A protein surface that sets nonpolar patches among charged side chains poses a double problem: a binder must cover the former closely while giving the latter partners to replace the water they lose. The site considered here, on a thioredoxin domain-containing protein from Schistosoma, was of this kind, and the binder was a nanobody. Every structure and every effect on binding described below was predicted by computation, and none was measured.

Target sequence: MNIRVILCERCGPCKILGPRLENIMKSYMNSVLLAKVDVDQLDTVAEKYKIKVVPTVISIKNGKEIERFEGAKEEEFIRRKIEYVLAHNG

Starting nanobody: QVQLQESGGGLVQAGGSLRLSCAVSGSFFYFYSSGWYRQAPGKQREFVASITSGGSTNYRDSVKGRFTISRDNAKNTVYLQMNSLKPEDTAVYYCNAIVPKSPGSPAAYLYWGQGTQVTVSS

Structure prediction before any mutation:
């Protein structure tokens, strides 16, 4: 399972979410890969995923987007989303 | 709800100068940052310059020393001063802005303008 975070380091919510995700990933190191993507460096990613809001977190399993959420959500919300995607058999 | 309007493009001889403007209007409280991007025919869009609300700037290496980004907070306008223009700078120039959904929001909108053509003749 891969989590791709589309963020802009120039925005406050993105600065909050980044460290929060890194801390959460300590609980999932064997199951989840985290990749951070800055829209200013890879603006083609914003077009590919039709990004209109930052930060946006995209969960990918078997090369397919399973779910996404927008904004710097709280840790409990993020953990529930990770568990949902890990249990997903699609 | 937020609109970005670029202006100031045109035809200029190599070595000349242009100043691009990006006016940010509509219903918003403030914007975090703005940037300029460009796309030449048959190429992918590429970063040119950015500026934060605090005034910090960043530039593509190939334009450093020639281009200057600035902002006028009173007018909600971002400028790109382009000096010593080269034919390689020919492109459609786009601006963007990152606008919080509301003060203190955990999320921000990413808005783009329609683009303005810059053509540099040799």
């Amino acid at each position: 399972m891969n989590i791709r975070v589309i963020l802009c380091e120039r925005c406050g919510p993105c600065k909050i979410l980044g460290p929060r995700l890194e801390n959460i990933m300590k609980s999932y190191m064997n199951s989840v890969l985290l990749a951070k993507v800055d829209v200013d460096q890879l603006d083609t990613v914003a077009e590919k995923y039709k990004i209109k809001v930052v930060p946006t977190v995209i969960s990918i399993k078997n090369g397919k987007e399973i779910e996404r959420f927008e904004g710097a959500k709280e840790e409990e919300f993020i953990r529930r989303k990770i568990e949902y995607v890990l249990a997903h058999n699609g | 709800q937020v609109q970005l309007q670029e202006s100031g493009g045109g035809l200029v001889q190599a070595g000349g100068s242009l100043r691009l403007s990006c006016a940010v209007s509509g219903s918003f409280f403030y914007f975090y940052s703005s940037g300029w991007y460009r796309q030449a025919p048959g190429k992918q869009r590429e970063f040119v310059a950015s500026i934060t609300s605090g005034g910090s700037t960043n530039y593509r290496d190939s334009v450093k020393g020639r281009f200057t980004i600035s902002r006028d907070n009173a007018k909600n306008t971002v400028y790109l001063q382009m000096n010593s223009l080269k034919p390689e700078d020919t492109a459609v120039y786009y601006c963007n802005a990152i606008v919080p959904k509301s003060p203190g929001s955990p999320a921000a909108y990413l808005y783009w303008g329609q683009g303005t053509q810059v053509t540099v003749s040799s």

Residues were numbered sequentially along each chain, without an antibody numbering scheme. In the starting model, the nanobody's CDR1 lay against target R10, C11 and P13, its CDR2 against R10, and its framework against D40 and D43. CDR3 formed backbone hydrogen bonds with target K52, V54 and A72. Each mutant was made from the best design so far, called the baseline, and compared with it.

The first mutant combined Y32→F in CDR1 with N58→R in CDR2, and its predicted binding improved. F32 packed on target C11 and P13 as the tyrosine had. Where N58 had made no steady contact, R58 formed a salt bridge with target D38, though it also approached the like charge of R10. Elsewhere, the framework lost a hydrogen bond to target D40 and a salt bridge to D43. The new charge pair was a plausible source of the gain, but this mutant could not separate the two mutations. Both entered the baseline.

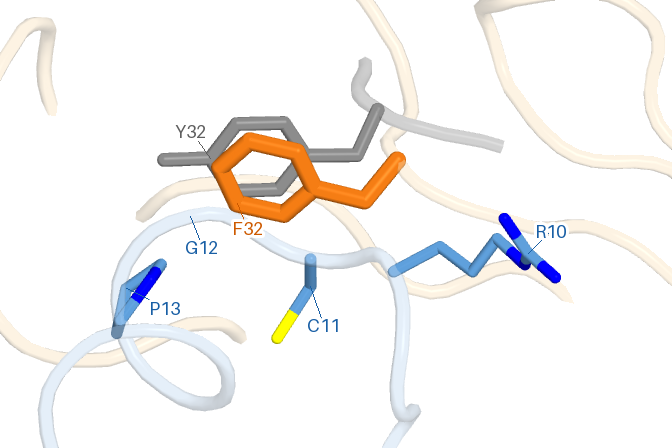
Y32→F beside target R10, C11, G12 and P13, with the old side chain in gray, the new one in orange and target residues in blue. Each close-up shows one of several predicted models, with close polar atoms joined by dashes; some don't hold up in repeat predictions, and the text doesn't count them.

Introducing P106→L and L110→F in CDR3 made predicted binding weaker. L106 kept the proline's packing and backbone hydrogen bond with target A72. F110 likewise kept both kinds of contact with target K52 and also reached V39. The contacts therefore did not explain the loss, and neither mutation was retained.

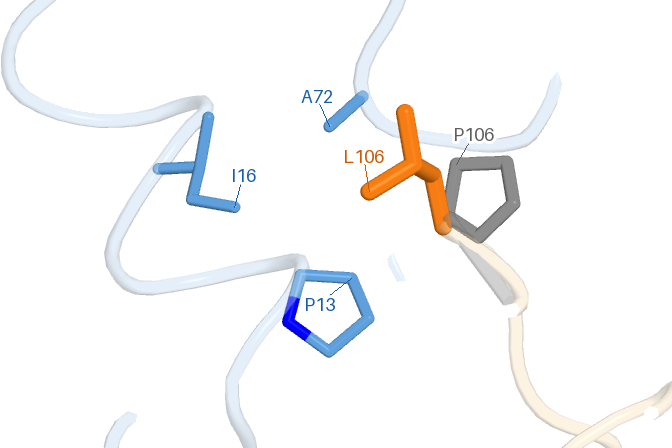
P106→L near target P13, I16 and A72.

Pairing R58→Y with K101→F in CDR3 gave a loss in computed affinity. Y58 packed on target R10, removing the repulsion but also the salt bridge to D38, while F101 lay on target V53 as the lysine had. Two positive charges had been removed from a binder facing several acidic residues, which may have outweighed the framework's recovered hydrogen bond to target D40. The baseline stood.

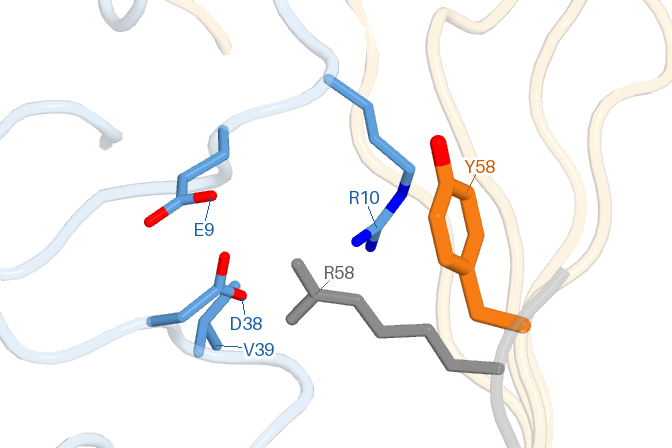
R58→Y among target E9, R10, D38 and V39.

In mutant F32→S, modelled binding was diminished. The phenyl ring had covered target C11 and P13, whereas serine made no steady contact. Binder Y37 and N96 gained hydrogen bonds to target D40 and R10, respectively, but these apparently could not replace the buried nonpolar surface. F32 was kept.

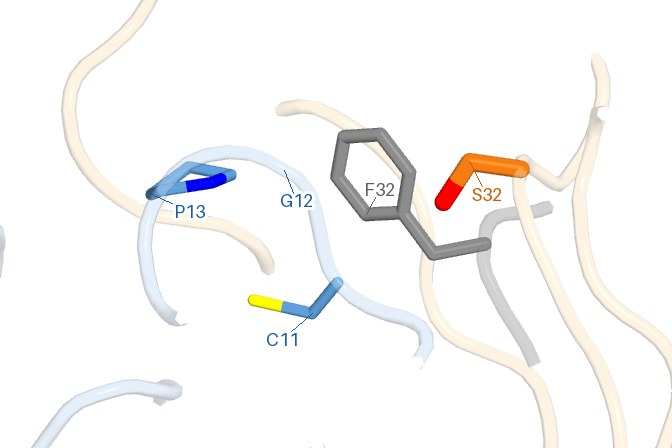
F32→S opposite target C11, G12 and P13.

With R58→Y and L110→S, predicted affinity fell far below the baseline. No reliable pose emerged to replace the one in which R58 paired with target D38 and L110 lay against K52. Since Y58 had allowed a defined complex earlier, suspicion fell on S110, which offered little of leucine's hydrophobic bulk. The pair was discarded.

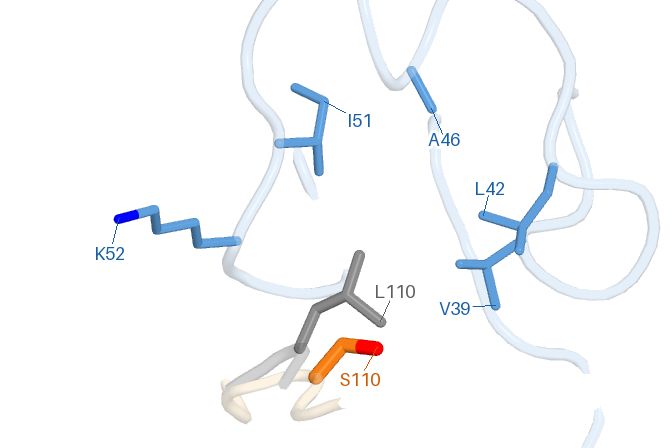
L110→S near target V39, L42, A46, I51 and K52.

The effect of L110→W alone was a large reduction in predicted binding. Leucine had packed on target K52 and hydrogen-bonded to its backbone, but the tryptophan mutant could not be placed with confidence. Hydrophobicity alone was evidently insufficient. A rigid indole may have been too large to fit while the two backbones stayed paired, and leucine remained.

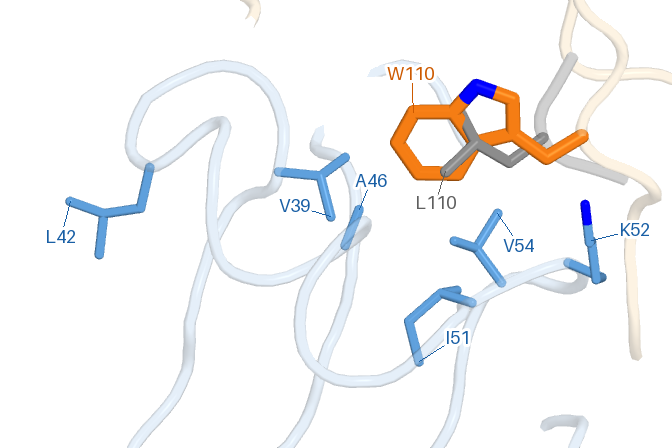
L110→W near target V39, L42, I51, K52 and V54.

The CDR3 mutation I98→S made computed binding much weaker. Isoleucine had packed on target C8 and V54, while serine only grazed R10, C11 and V54. Binder F32 also lost its hold on target C11 and P13, suggesting that I98 both filled a nonpolar space and supported the neighboring contact. The baseline kept I98.

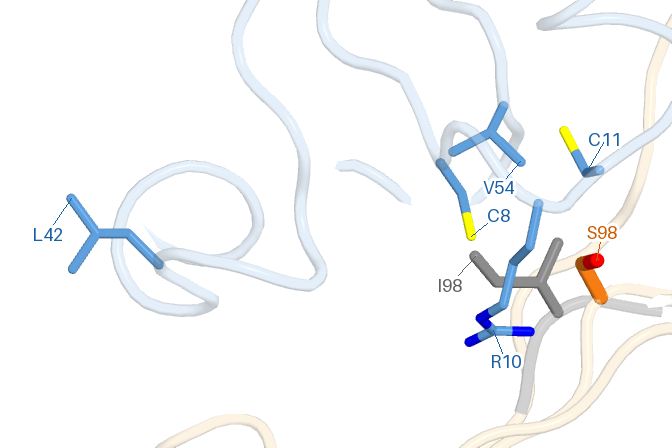
I98→S among target C8, R10, C11, L42 and V54.

S56→G, in CDR2, brought essentially no change in predicted affinity. Serine and glycine each made only glancing contact with target R10, so the hydroxyl appeared to contribute little in this design. The mutation was not carried forward.

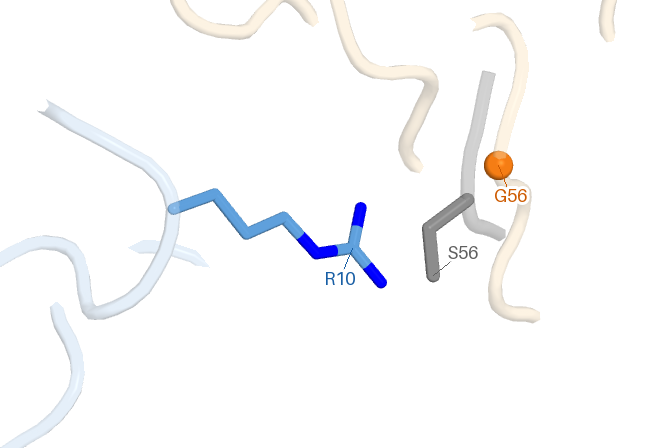
S56→G near target R10.

In the mutant carrying R58→E and L110→P, modelled binding was severely diminished. No dependable pose was found. Glutamate put a negative charge where arginine had paired with target D38, and proline lacked the backbone NH that could donate a hydrogen bond to target K52. Either might have been disruptive, and both were dropped.

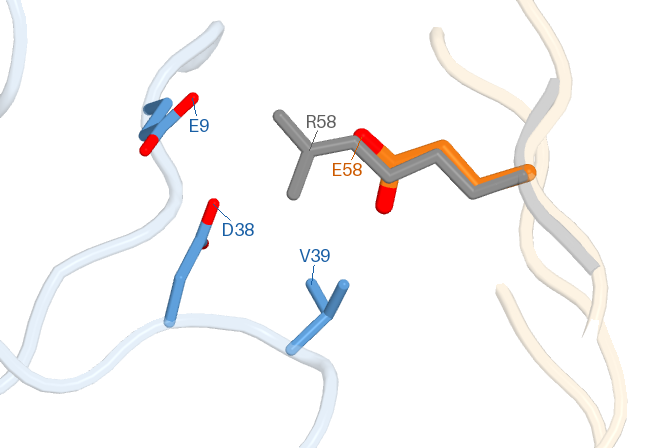
R58→E near target E9, D38 and V39, with the mutant laid onto the earlier design's pose.

With T52→V in CDR2 and Y109→L in CDR3, predicted affinity stayed near the baseline. Valine, similar in shape to threonine, preserved the packing on target R10. Leucine only brushed target K52 and V53, where tyrosine had packed on V53. Neither the threonine hydroxyl nor the aromatic ring seemed essential, although opposing effects could have cancelled. The baseline was unchanged.

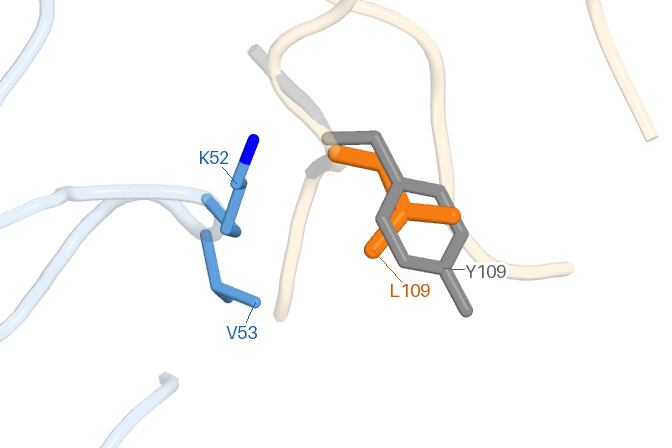
Y109→L beside target K52 and V53.

The effect of S33→Q, in CDR1, was an improvement in computed binding. Serine had scarcely reached target C8. The longer glutamine packed on it and hydrogen-bonded to both R10 and D40, while binder S50 gained a hydrogen bond to D40 as well. An amide can both donate and accept hydrogen bonds, which probably suited it to this pair of opposite charges. Q33 joined the baseline.

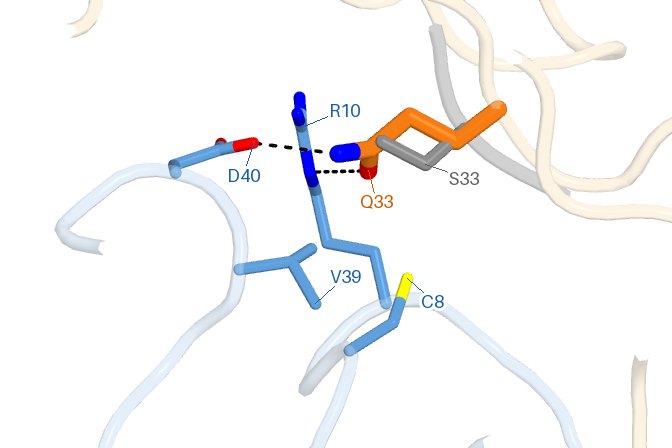
S33→Q among target C8, R10, V39 and D40.

Introducing F32→W together with A108→Y in CDR3 made predicted binding weaker. W32 left target P13, packing on R10 and C11 and hydrogen-bonding to the R10 backbone. Y108 kept alanine's backbone bond to target V54 and now lay on C11 and P13, while binder Q33 lost its packing on C8. The two enlarged rings may have competed for a patch that one phenyl had covered well. Neither was adopted.

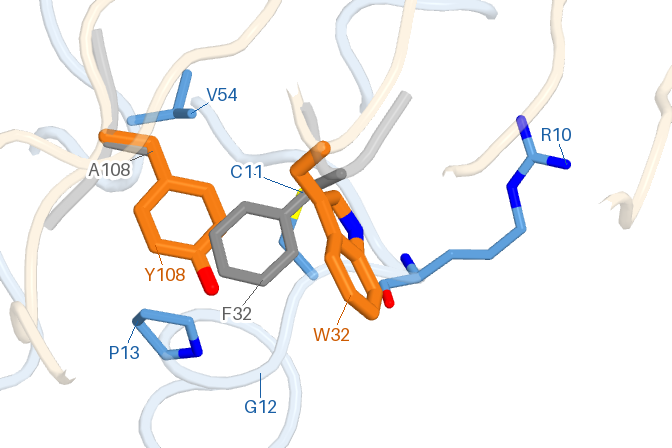
A108→Y and F32→W around target R10, C11, G12, P13 and V54.

The combination of R58→Y and L110→D gave a large loss in computed affinity. The mutant had no convincing pose. In this baseline R58 had formed salt bridges with target E9, D38 and D40, which tyrosine could not reproduce. Aspartate at 110 might have seemed a partner for target K52, but it also placed a charge in largely nonpolar surroundings. The two costs could not be separated, and the baseline stood.

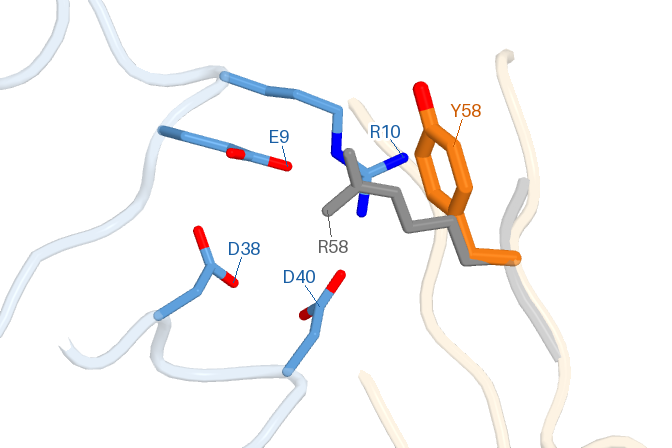
R58→Y near target E9, R10, D38 and D40, with the mutant laid onto the earlier design's pose.

In the mutant with S50→N in CDR2 and S105→E in CDR3, predicted binding was enhanced. N50 hydrogen-bonded to target R10 and D40 as serine had, and residue 105 remained at the fringe of target P13. Binder Y37 regained its hydrogen bond to target D40, but the salt bridges from binder R45 to target E47 and from binder R58 to target D38 disappeared. The amide may have fitted the polar cluster better, though the contacts gave no clear explanation. Both mutations entered the baseline.

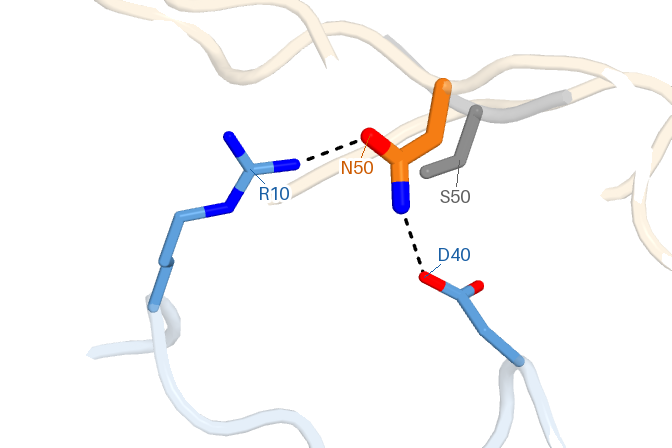
S50→N beside target R10 and D40.

With the reversion F32→Y, modelled affinity was about that of the baseline. Tyrosine covered target C11 and P13, as phenylalanine had, and also touched G12. The six-membered ring thus seemed to matter more than the hydroxyl, which pointed to R58 as the likelier contributor in the first mutant. F32 stayed.

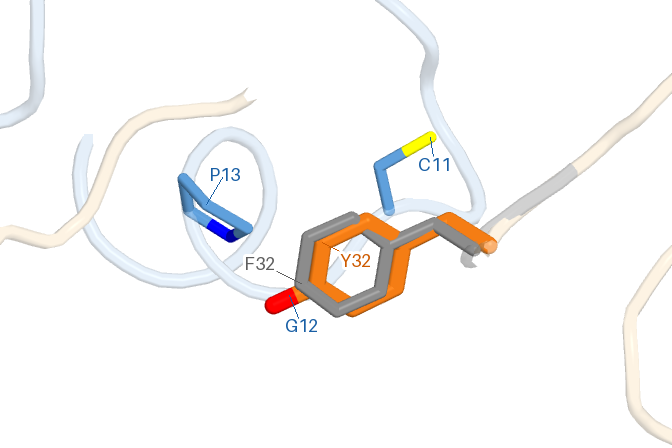
F32→Y against target C11, G12 and P13.

The effect of A107→E and A108→K, both in CDR3, was a steep reduction in predicted binding. No trustworthy pose remained. A107 had sat lightly among target P13, V53, V54, P55 and G71, and A108 had paired with the V54 backbone. Long, charged side chains probably could not be accommodated along this close, mostly nonpolar approach. Both alanines were retained.

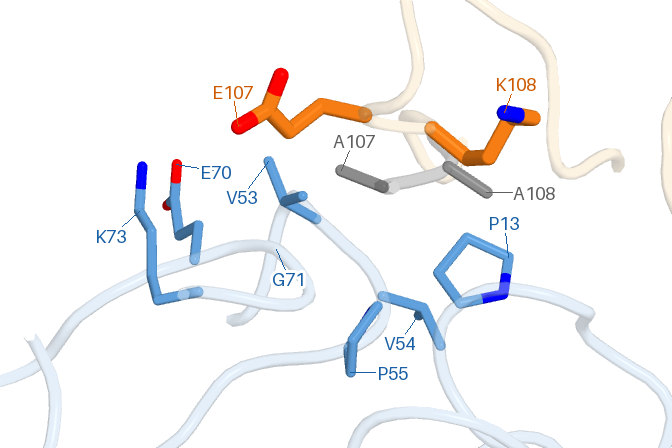
A108→K and A107→E near target P13, V53, V54, P55, E70, G71 and K73.

The CDR1 mutation F31→L made computed binding weaker. Neither side chain made steady contact with the target, and binder R58 even recovered its salt bridge to target D38. The contacts thus left the loss unexplained, although F31 may have helped shape the loop bearing F32 and Q33. It was kept.

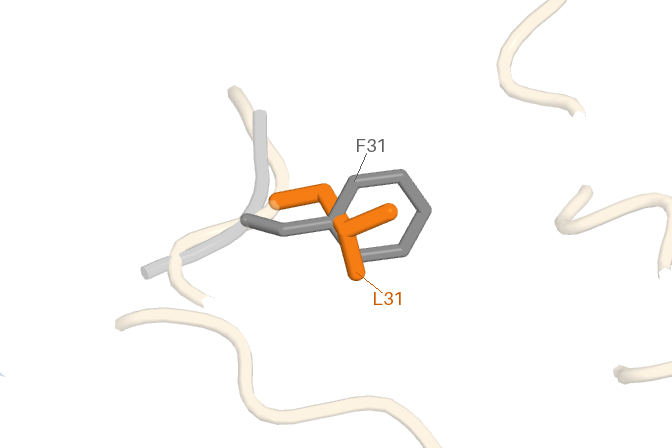
F31→L, with no target residue close enough to be drawn.

Combining F32→Y with P106→L left predicted affinity about the same. Y32 packed on target C11 and P13, while L106 preserved the contacts with target A72 and extended to I16. Because F32→Y alone had been neutral, leucine appeared to be tolerated at 106. This implicated L110→F in the second mutant's loss, albeit on a different baseline. Neither mutation was carried forward.

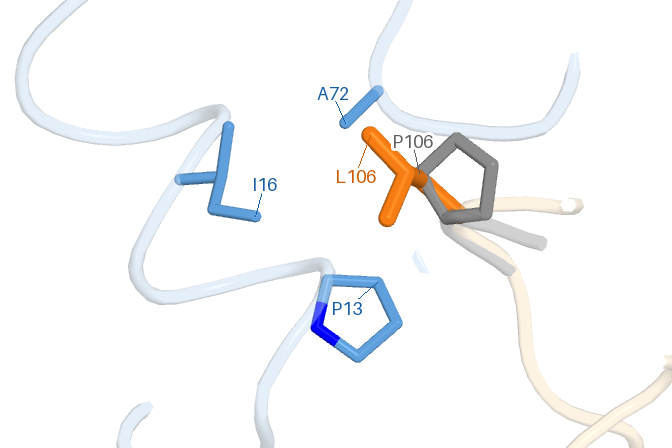
P106→L beside target P13, I16 and A72.

The best design overall therefore carried Y32→F, S33→Q, S50→N, N58→R and S105→E. It was predicted to bind far better than the starting nanobody, although confidence in its modelled interface was only moderate.

Final nanobody: QVQLQESGGGLVQAGGSLRLSCAVSGSFFYFFQSGWYRQAPGKQREFVANITSGGSTRYRDSVKGRFTISRDNAKNTVYLQMNSLKPEDTAVYYCNAIVPKSPGEPAAYLYWGQGTQVTVSS

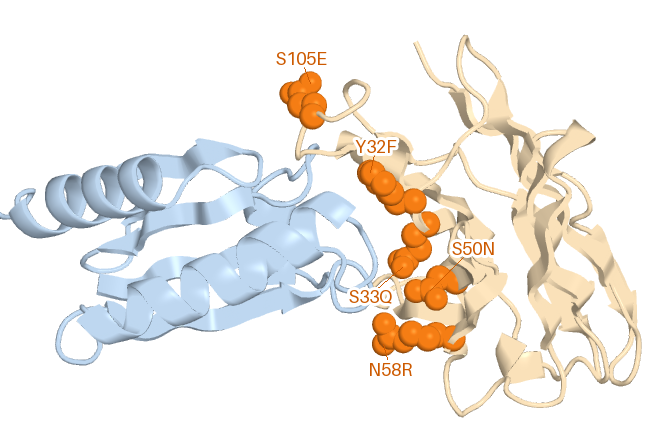
The final complex, with the target in pale blue, the binder in pale orange and the side chains that differ from the start as orange spheres.

Taken together, the predictions favored a binder that met each part of this site with matching chemistry. On the nonpolar side, they favored phenylalanine or tyrosine at binder position 32 over target C11 and P13, with isoleucine at 98 against C8. Around target R10 and D40, they favored glutamine at 33 and arginine at 58, along with asparagine at 50, whose benefit was never separated from that of E105. In CDR3, they favored backbone hydrogen bonds from positions 106, 108 and 110 to target A72, V54 and K52, with alanines at 107 and 108 and leucine at 110. Every mutant that replaced that leucine had weaker predicted binding, though only tryptophan was tested alone. Binder positions 52, 56, 106 and 109 appeared more forgiving. The changes to avoid, by these predictions, were shrinking 32 or 98 to serine, enlarging 32 and 108 together, charging both 107 and 108, and replacing F31 with leucine, even though it made no steady contact with the target.